# Designing a minibinder for GrlR

How do you grip a surface made mostly of beta strands, where greasy side chains and bare glycine backbone lie beside charged groups and loops? A binder has to cover the nonpolar parts closely without leaving polar groups cut off from both water and partners. That is the problem posed by this site on GrlR, a type III secretion system negative regulator from Nitrobacteraceae.

The target sequence: MLQNGLYSIAFNAGLGGSGGAGVVVLCDGVLLGGDSSLLYKGAYSQRDGKFEATVRTSRHANEIPSLFGLDEATLSFAGTIIRGDARGFGASPQVPDIRLEVHLKFRAPI

The starting design, a helical minibinder of 69 residues: SNLTPEELLRELSNMLPRFYEFLKIIDEGTYTPEDQEELKDLGREFVMKMLGISEEQFEAMSEAARRNN

The two are predicted to dock like this:
């Protein structure tokens, strides 16, 4: 079960070993966070050891290229919950050739 | 609100390094009960700013989540 808390996220876009890391706050069905170039805002749900999320990203750093080359993107994620952590895959119609692999690790409750 | 969208985005992005500092001290094993209290306050502030909600609205959201569980 995903509890309200601070998580670290690792993600891989599968483009020649492209990857990144960020922070995520989960709070009562709301997903928020960011990395060095993007802010994340979305919603998540969980049932029967699985999760789904819809996340909008917004670019906050002009000097740092975004992962998708876009100022804003919407991603849909689905995956499994393993002892309070999560692993899954995400996609966006705006970047149809990319499958984003993600790993969410629980760090502390909030 | 008296902040422009650009000013709000900058304030939210400036909160991200504070979360990274908590990740660092958790990994180092120097995370204290005082740090836990500070993290809860930061997380509350971040949620309220990102969603544009008042403290009262945040408390109502948390209450509703508890009733559904």

Every structure and every effect on binding here comes from computation, not experiment. Each trial mutates the current lead, the best design so far, and is compared with it.

1. Where does L51R stand relative to the starting design? Prediction: far behind. In binder helix 2, Leu51 rests against target Val30. Arginine keeps that contact and hydrogen-bonds to the backbone of target Asp28, but binder Met50 loses its backbone hydrogen bond to target Lys41. A charged group probably suits this nonpolar spot poorly.

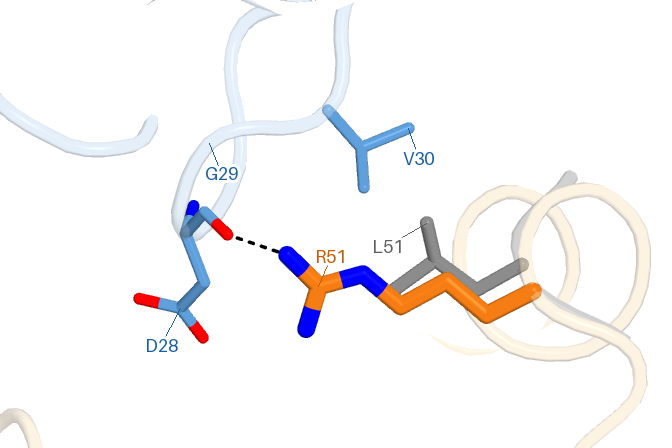
L51R near target Asp28, Gly29 and Val30, with the old binder overlaid on the new pose, the old side chain gray, the new one orange and target residues blue. Dashes in these pictures mark polar contacts in a single prediction; the discussion ignores those that don't recur across predictions.

2. Is binding impaired by F19I? Prediction: yes, severely. Phe19, in binder helix 1, spans target Leu6, Val23 and Val25. Isoleucine misses Val25, and other contacts along the helix disappear, suggesting that the ring helps seat it.

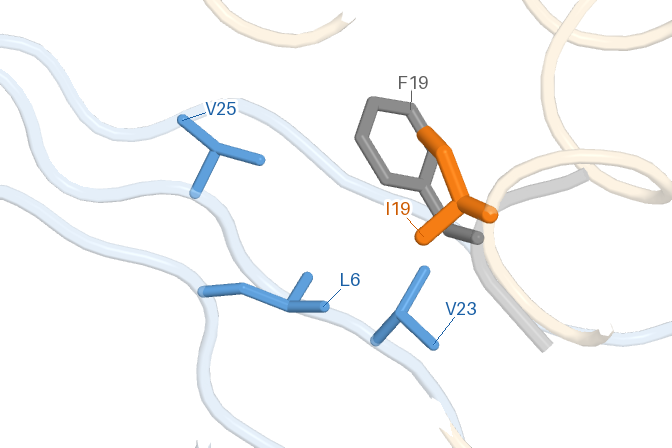
F19I with target Leu6, Val23 and Val25.

3. Does Y31F loosen the binder's hold? Prediction: no, the hold is about the same. Either ring in this binder loop lies against target Ala108, so the hydroxyl seems dispensable. The mutation is not kept.

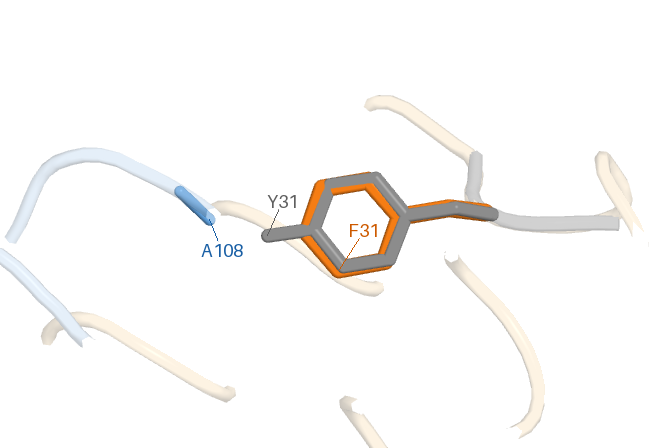
Y31F beside target Ala108.

4. Does I26Y improve binding? Prediction: no, it makes binding much worse. Ile26, in binder helix 1, leans on target Arg107. With tyrosine, the binder cannot be placed reliably. The ring may be too bulky, but there are no dependable contacts to confirm this.

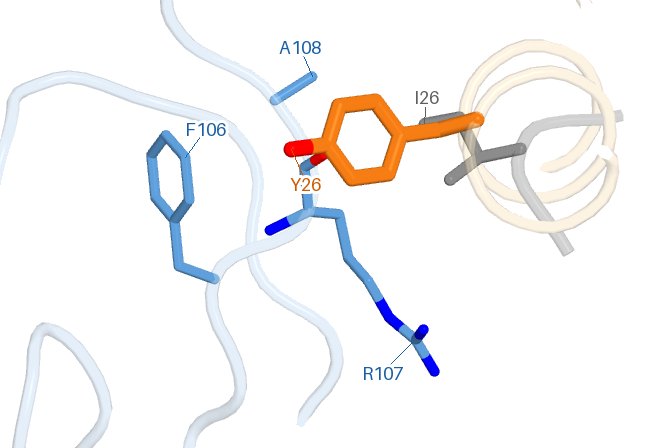
I26Y with target Phe106, Arg107 and Ala108.

5. Where does S13H with V47W stand against the current lead? Prediction: far behind. In binder helix 1, histidine adds a hydrogen bond to target His60, which serine only touches. In helix 2, tryptophan extends valine's contacts with target Cys27 and Leu32 to Val25, Leu26 and Val30, while binder Leu51 loses Val30. Crowding is plausible, but neither mutation can be blamed alone.

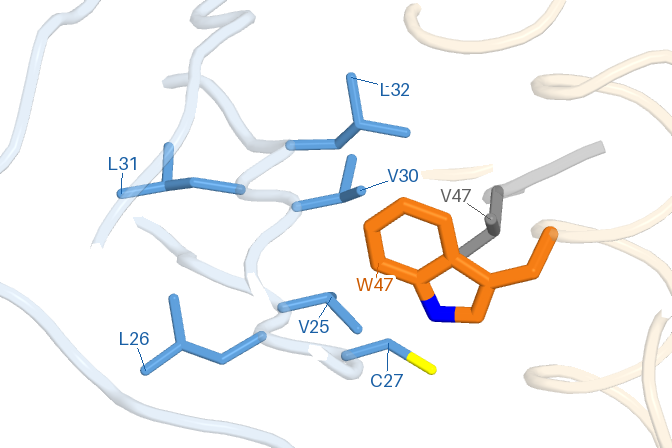
V47W among target Val25, Leu26, Cys27, Val30 and Leu32.

6. Is binding impaired by S13H with Q36W? Prediction: yes, greatly. Binder His13 again bonds to target His60. In binder helix 2, Gln36 gives up its contact and backbone hydrogen bond with target Pro109, and tryptophan lies against Ala108 instead. Either mutation could be responsible.

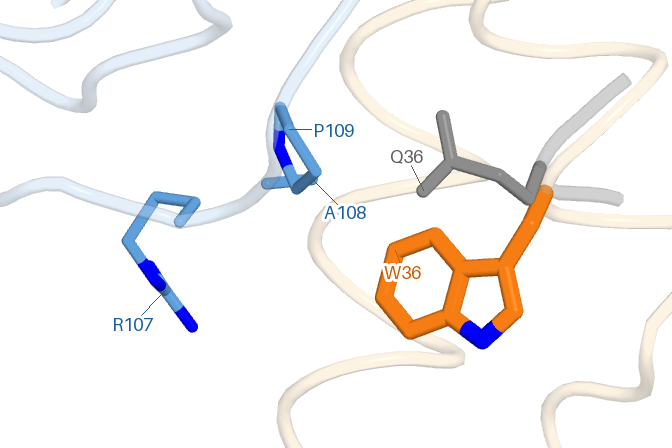
Q36W with target Arg107, Ala108 and Pro109.

7. Do Y31F and S62T together weaken the hold? Prediction: no, it is essentially unaffected. Binder Phe31 keeps the contact with target Ala108, while position 62 in binder helix 3 only grazes target Asp28 as either serine or threonine. The starting design remains the current lead.

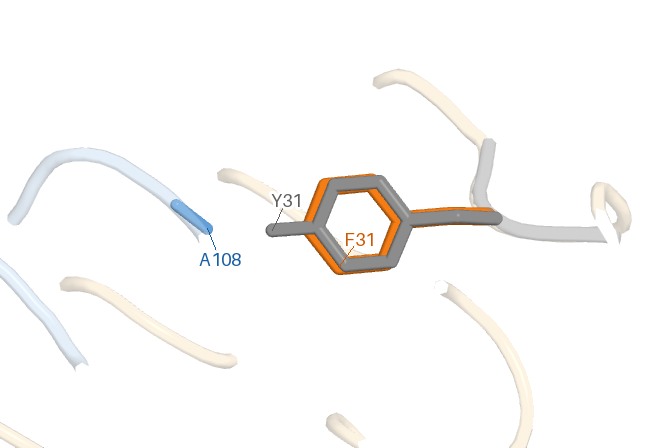
Y31F next to target Ala108.

8. Does S13Q improve binding? Prediction: yes. Where binder Ser13 simply touches target His60, glutamine also hydrogen-bonds to both its side chain and its backbone. The longer reach and the amide, which can donate and accept hydrogen bonds, probably explain the gain. Elsewhere, binder Leu51 gains target Leu32 and binder Leu16 loses target Leu39. S13Q is carried forward.

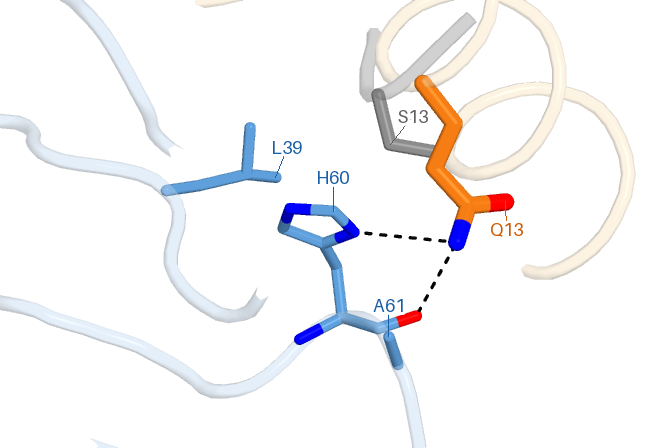
S13Q with target Leu39, His60 and Ala61.

9. Where does G43A stand relative to the current lead? Prediction: ahead. Gly43, in binder helix 2, has no lasting target contact, whereas alanine's methyl group reaches target Ile110. Alanine also favors a helix more than glycine does, so both packing and stability may contribute. G43A is kept.

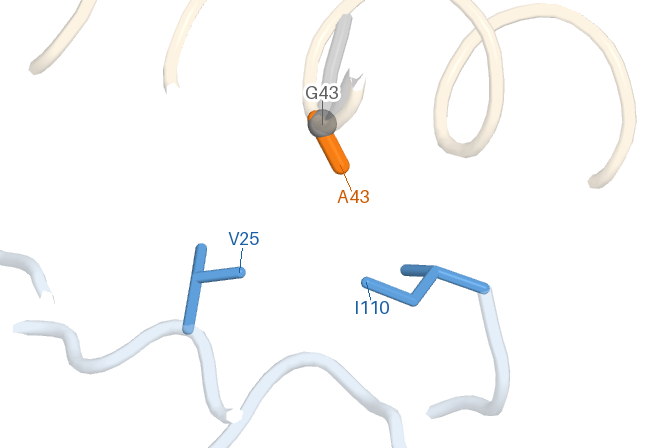
G43A with target Val25 and Ile110.

10. Is binding impaired by Y31F in this new background? Prediction: no, it is preserved. The binder's ring meets target Ala108 with or without its hydroxyl, and the current lead keeps tyrosine.

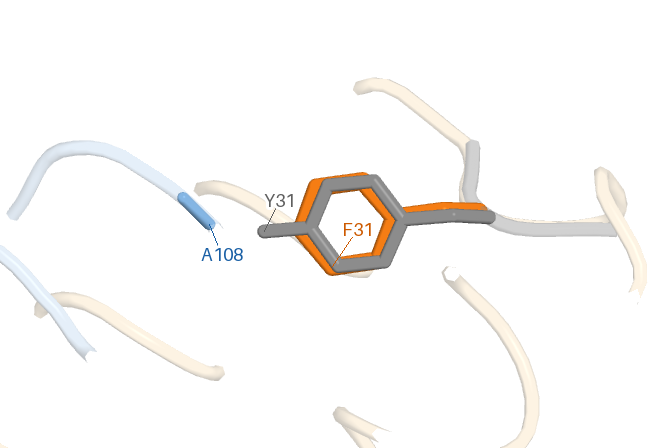
Y31F and target Ala108.

11. Does V47L reduce the binder's hold? Prediction: yes, it does. Binder Val47 now touches target Leu32, and leucine adds Cys27. Although helix 1 gains contacts with target Leu39, binder Phe46, Met50 and Leu51 lose target Val25, Leu39 and Leu32, respectively. The larger side chain seems to unsettle its neighbors.

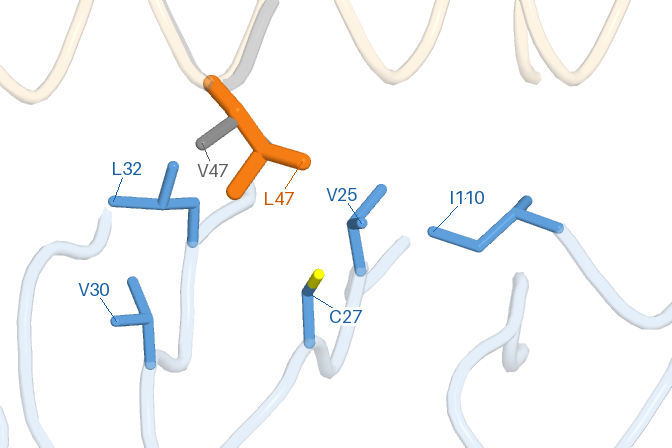
V47L among target Val25, Cys27, Val30, Leu32 and Ile110.

12. Does L51S improve binding? Prediction: no, it makes binding worse. Binder Leu51 covers target Val30 and Leu32, whereas serine merely brushes Lys41. Other contacts shift, and a salt bridge forms between binder Glu55 and target Arg56, apparently too little to repay the lost nonpolar packing.

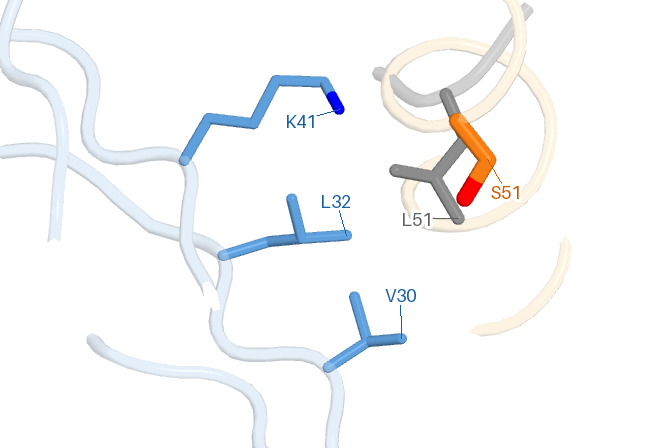
L51S with target Val30, Leu32 and Lys41.

13. Where does P17A with Y31F stand against the current lead? Prediction: ahead. Neither proline nor alanine at position 17, in binder helix 1, steadily touches the target. Binder Phe31 still meets target Ala108, and binder Leu16 gains target Gly33. Y31F alone is neutral on this same lead, which points to P17A, by itself or in combination. Proline lacks the backbone NH that helices use, so replacing it may make the helix more regular. Both mutations are kept.

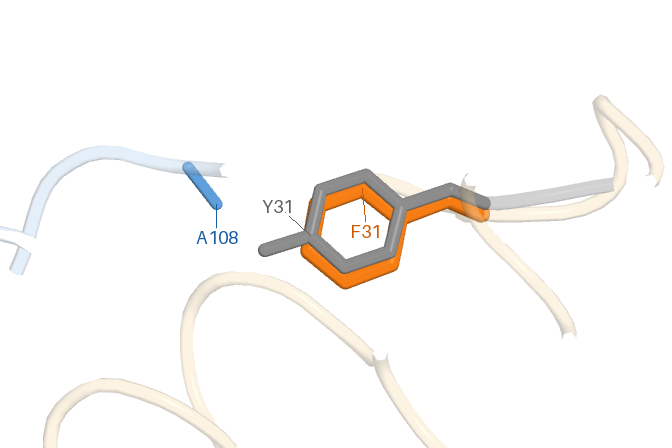
Y31F alongside target Ala108.

14. Is binding impaired by L51F? Prediction: yes. Phenylalanine retains target Val30 and Leu32 and adds Lys41, but binder Phe46 loses target Val25 and binder Met50 loses target Leu39. Size and shape appear to matter here as well as greasiness.

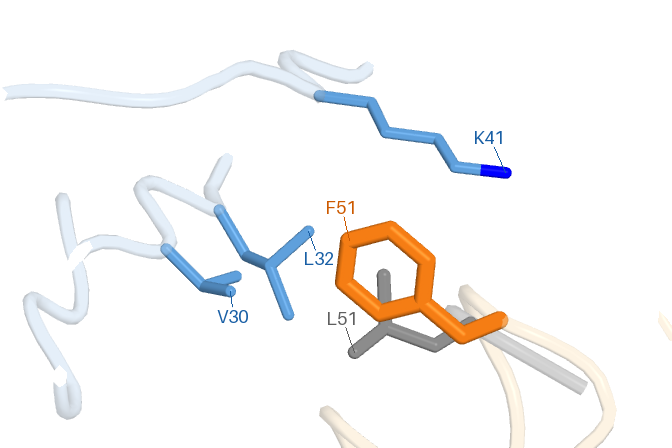
L51F with target Val30, Leu32 and Lys41.

15. Does Q36N loosen the hold? Prediction: no, it hardly changes. The shorter asparagine loses glutamine's hydrogen bond to the backbone of target Pro109 and scarcely reaches that residue, so the bond seems to contribute little. Binder Gln36 stays.

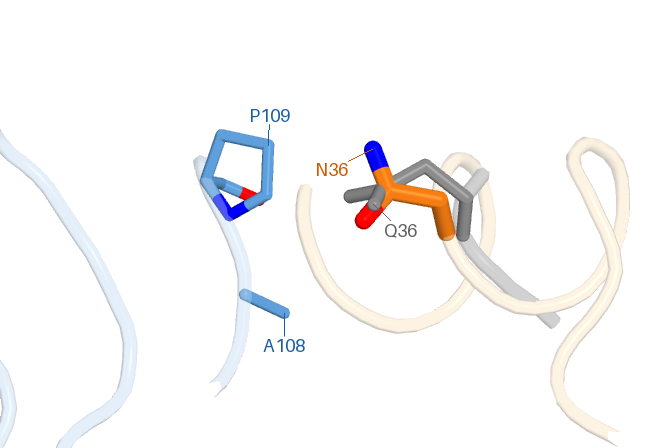
Q36N with target Ala108 and Pro109.

16. Does L12D improve binding? Prediction: no, it makes binding far worse. Leu12, in binder helix 1, only skims target Leu39 in the current lead. Aspartate presses against it, probably at the cost of stripping water from a charge. Binder Phe46 also loses target Val25 and Gly33, and binder Met50 loses target Leu39.

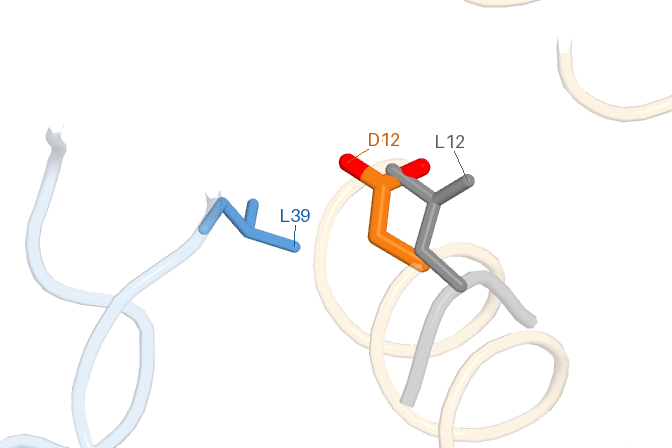
L12D beside target Leu39.

17. Where does L9Q with L16K stand relative to the current lead? Prediction: behind. In binder helix 1, position 9 shifts from target His60 to Ala61. Lysine at 16 trades target Gly33 for Asp35, keeps Gly34, and hydrogen-bonds to His60 and the Asp35 backbone. These bonds may not cover the cost of burying polar groups, though the two mutations cannot be separated.

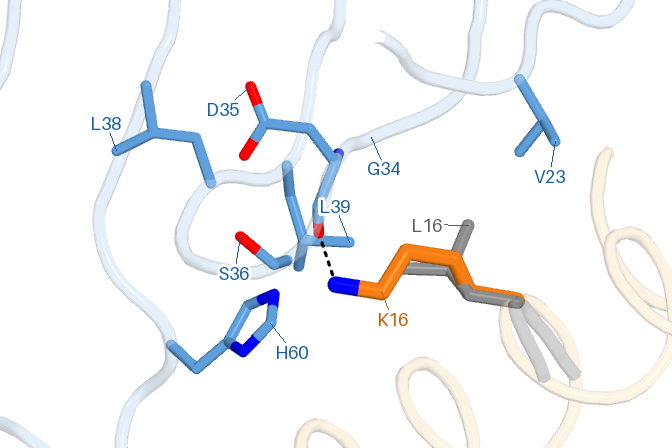
L16K with nearby target residues, including Gly34, Asp35 and His60.

18. Is binding impaired by F19W? Prediction: yes. Tryptophan keeps phenylalanine's contacts with target Leu6, Val23 and Val25, adds Val24 and hydrogen-bonds to the Leu32 backbone. Meanwhile, target Leu39 gains binder Leu16 and loses binder Met50. The contacts do not clearly explain the decline.

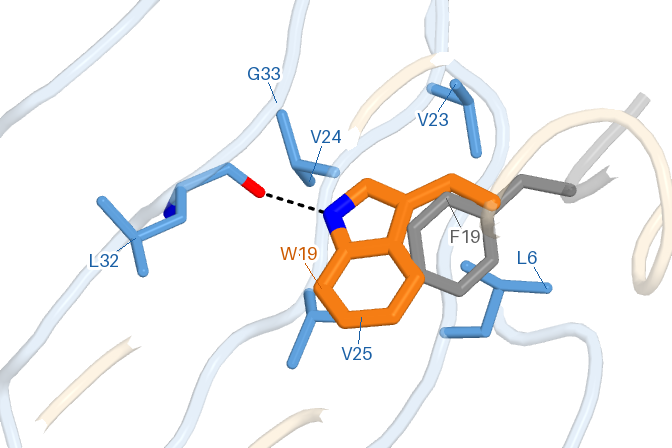
F19W among target Leu6, Val23, Val24, Val25 and Leu32.

19. Does L16I weaken the binder's hold? Prediction: no, it stays about level. Leucine lies over target Gly33 and Gly34, isoleucine over Gly34 alone. Either nonpolar shape seems adequate on this stretch of backbone, and binder Leu16 is retained.

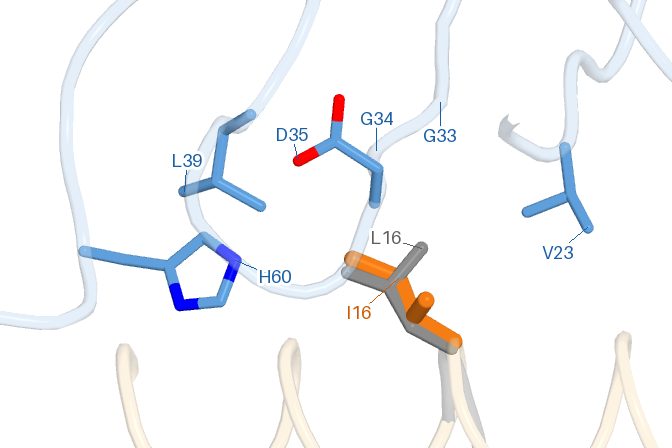
L16I with nearby target residues, including Gly33 and Gly34.

The best design carries S13Q, P17A, Y31F and G43A. Its interface is modelled with confidence, and it is predicted to bind far better than the starting design.

Its sequence: SNLTPEELLRELQNMLARFYEFLKIIDEGTFTPEDQEELKDLAREFVMKMLGISEEQFEAMSEAARRNN

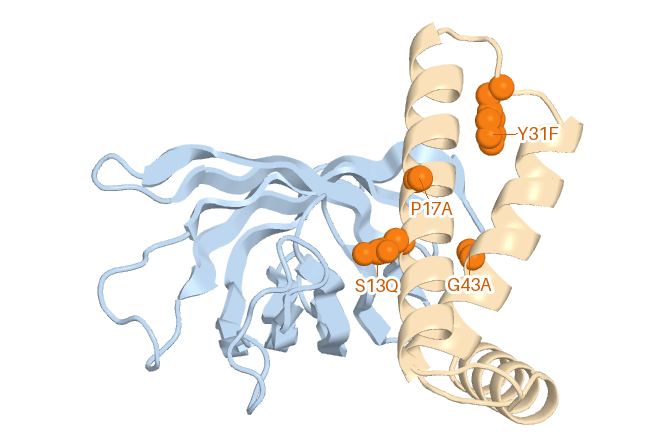
The whole final complex, with the target pale blue, the binder pale orange and side chains that differ from the start as orange spheres.

What does GrlR want from a binder? The predictions favor a nonpolar center of closely matched size. Binder Phe19 covers target Leu6, Val23 and Val25, binder Val47 meets target Leu32, and binder Leu51 covers target Val30 and Leu32. Binder Phe46 and Met50 are never mutated, but their contacts often erode in poorer variants. A small alanine at binder position 43 reaches target Ile110, and leucine or isoleucine serves at 16.

Around that center, the predictions favor glutamine at binder position 13 to hydrogen-bond with target His60, and apparently alanine over proline at 17. Binder Asp27 forms a salt bridge with target Arg107, though its worth is untested. Binder position 31 accepts tyrosine or phenylalanine, and 36 accepts glutamine or asparagine.

On the binder, the predictions disfavor aspartate at 12, tyrosine at 26, extra bulk at 47, and every replacement tried at 19 and 51, whether smaller or larger. They also caution against buying a new contact at the expense of a neighbor's packing.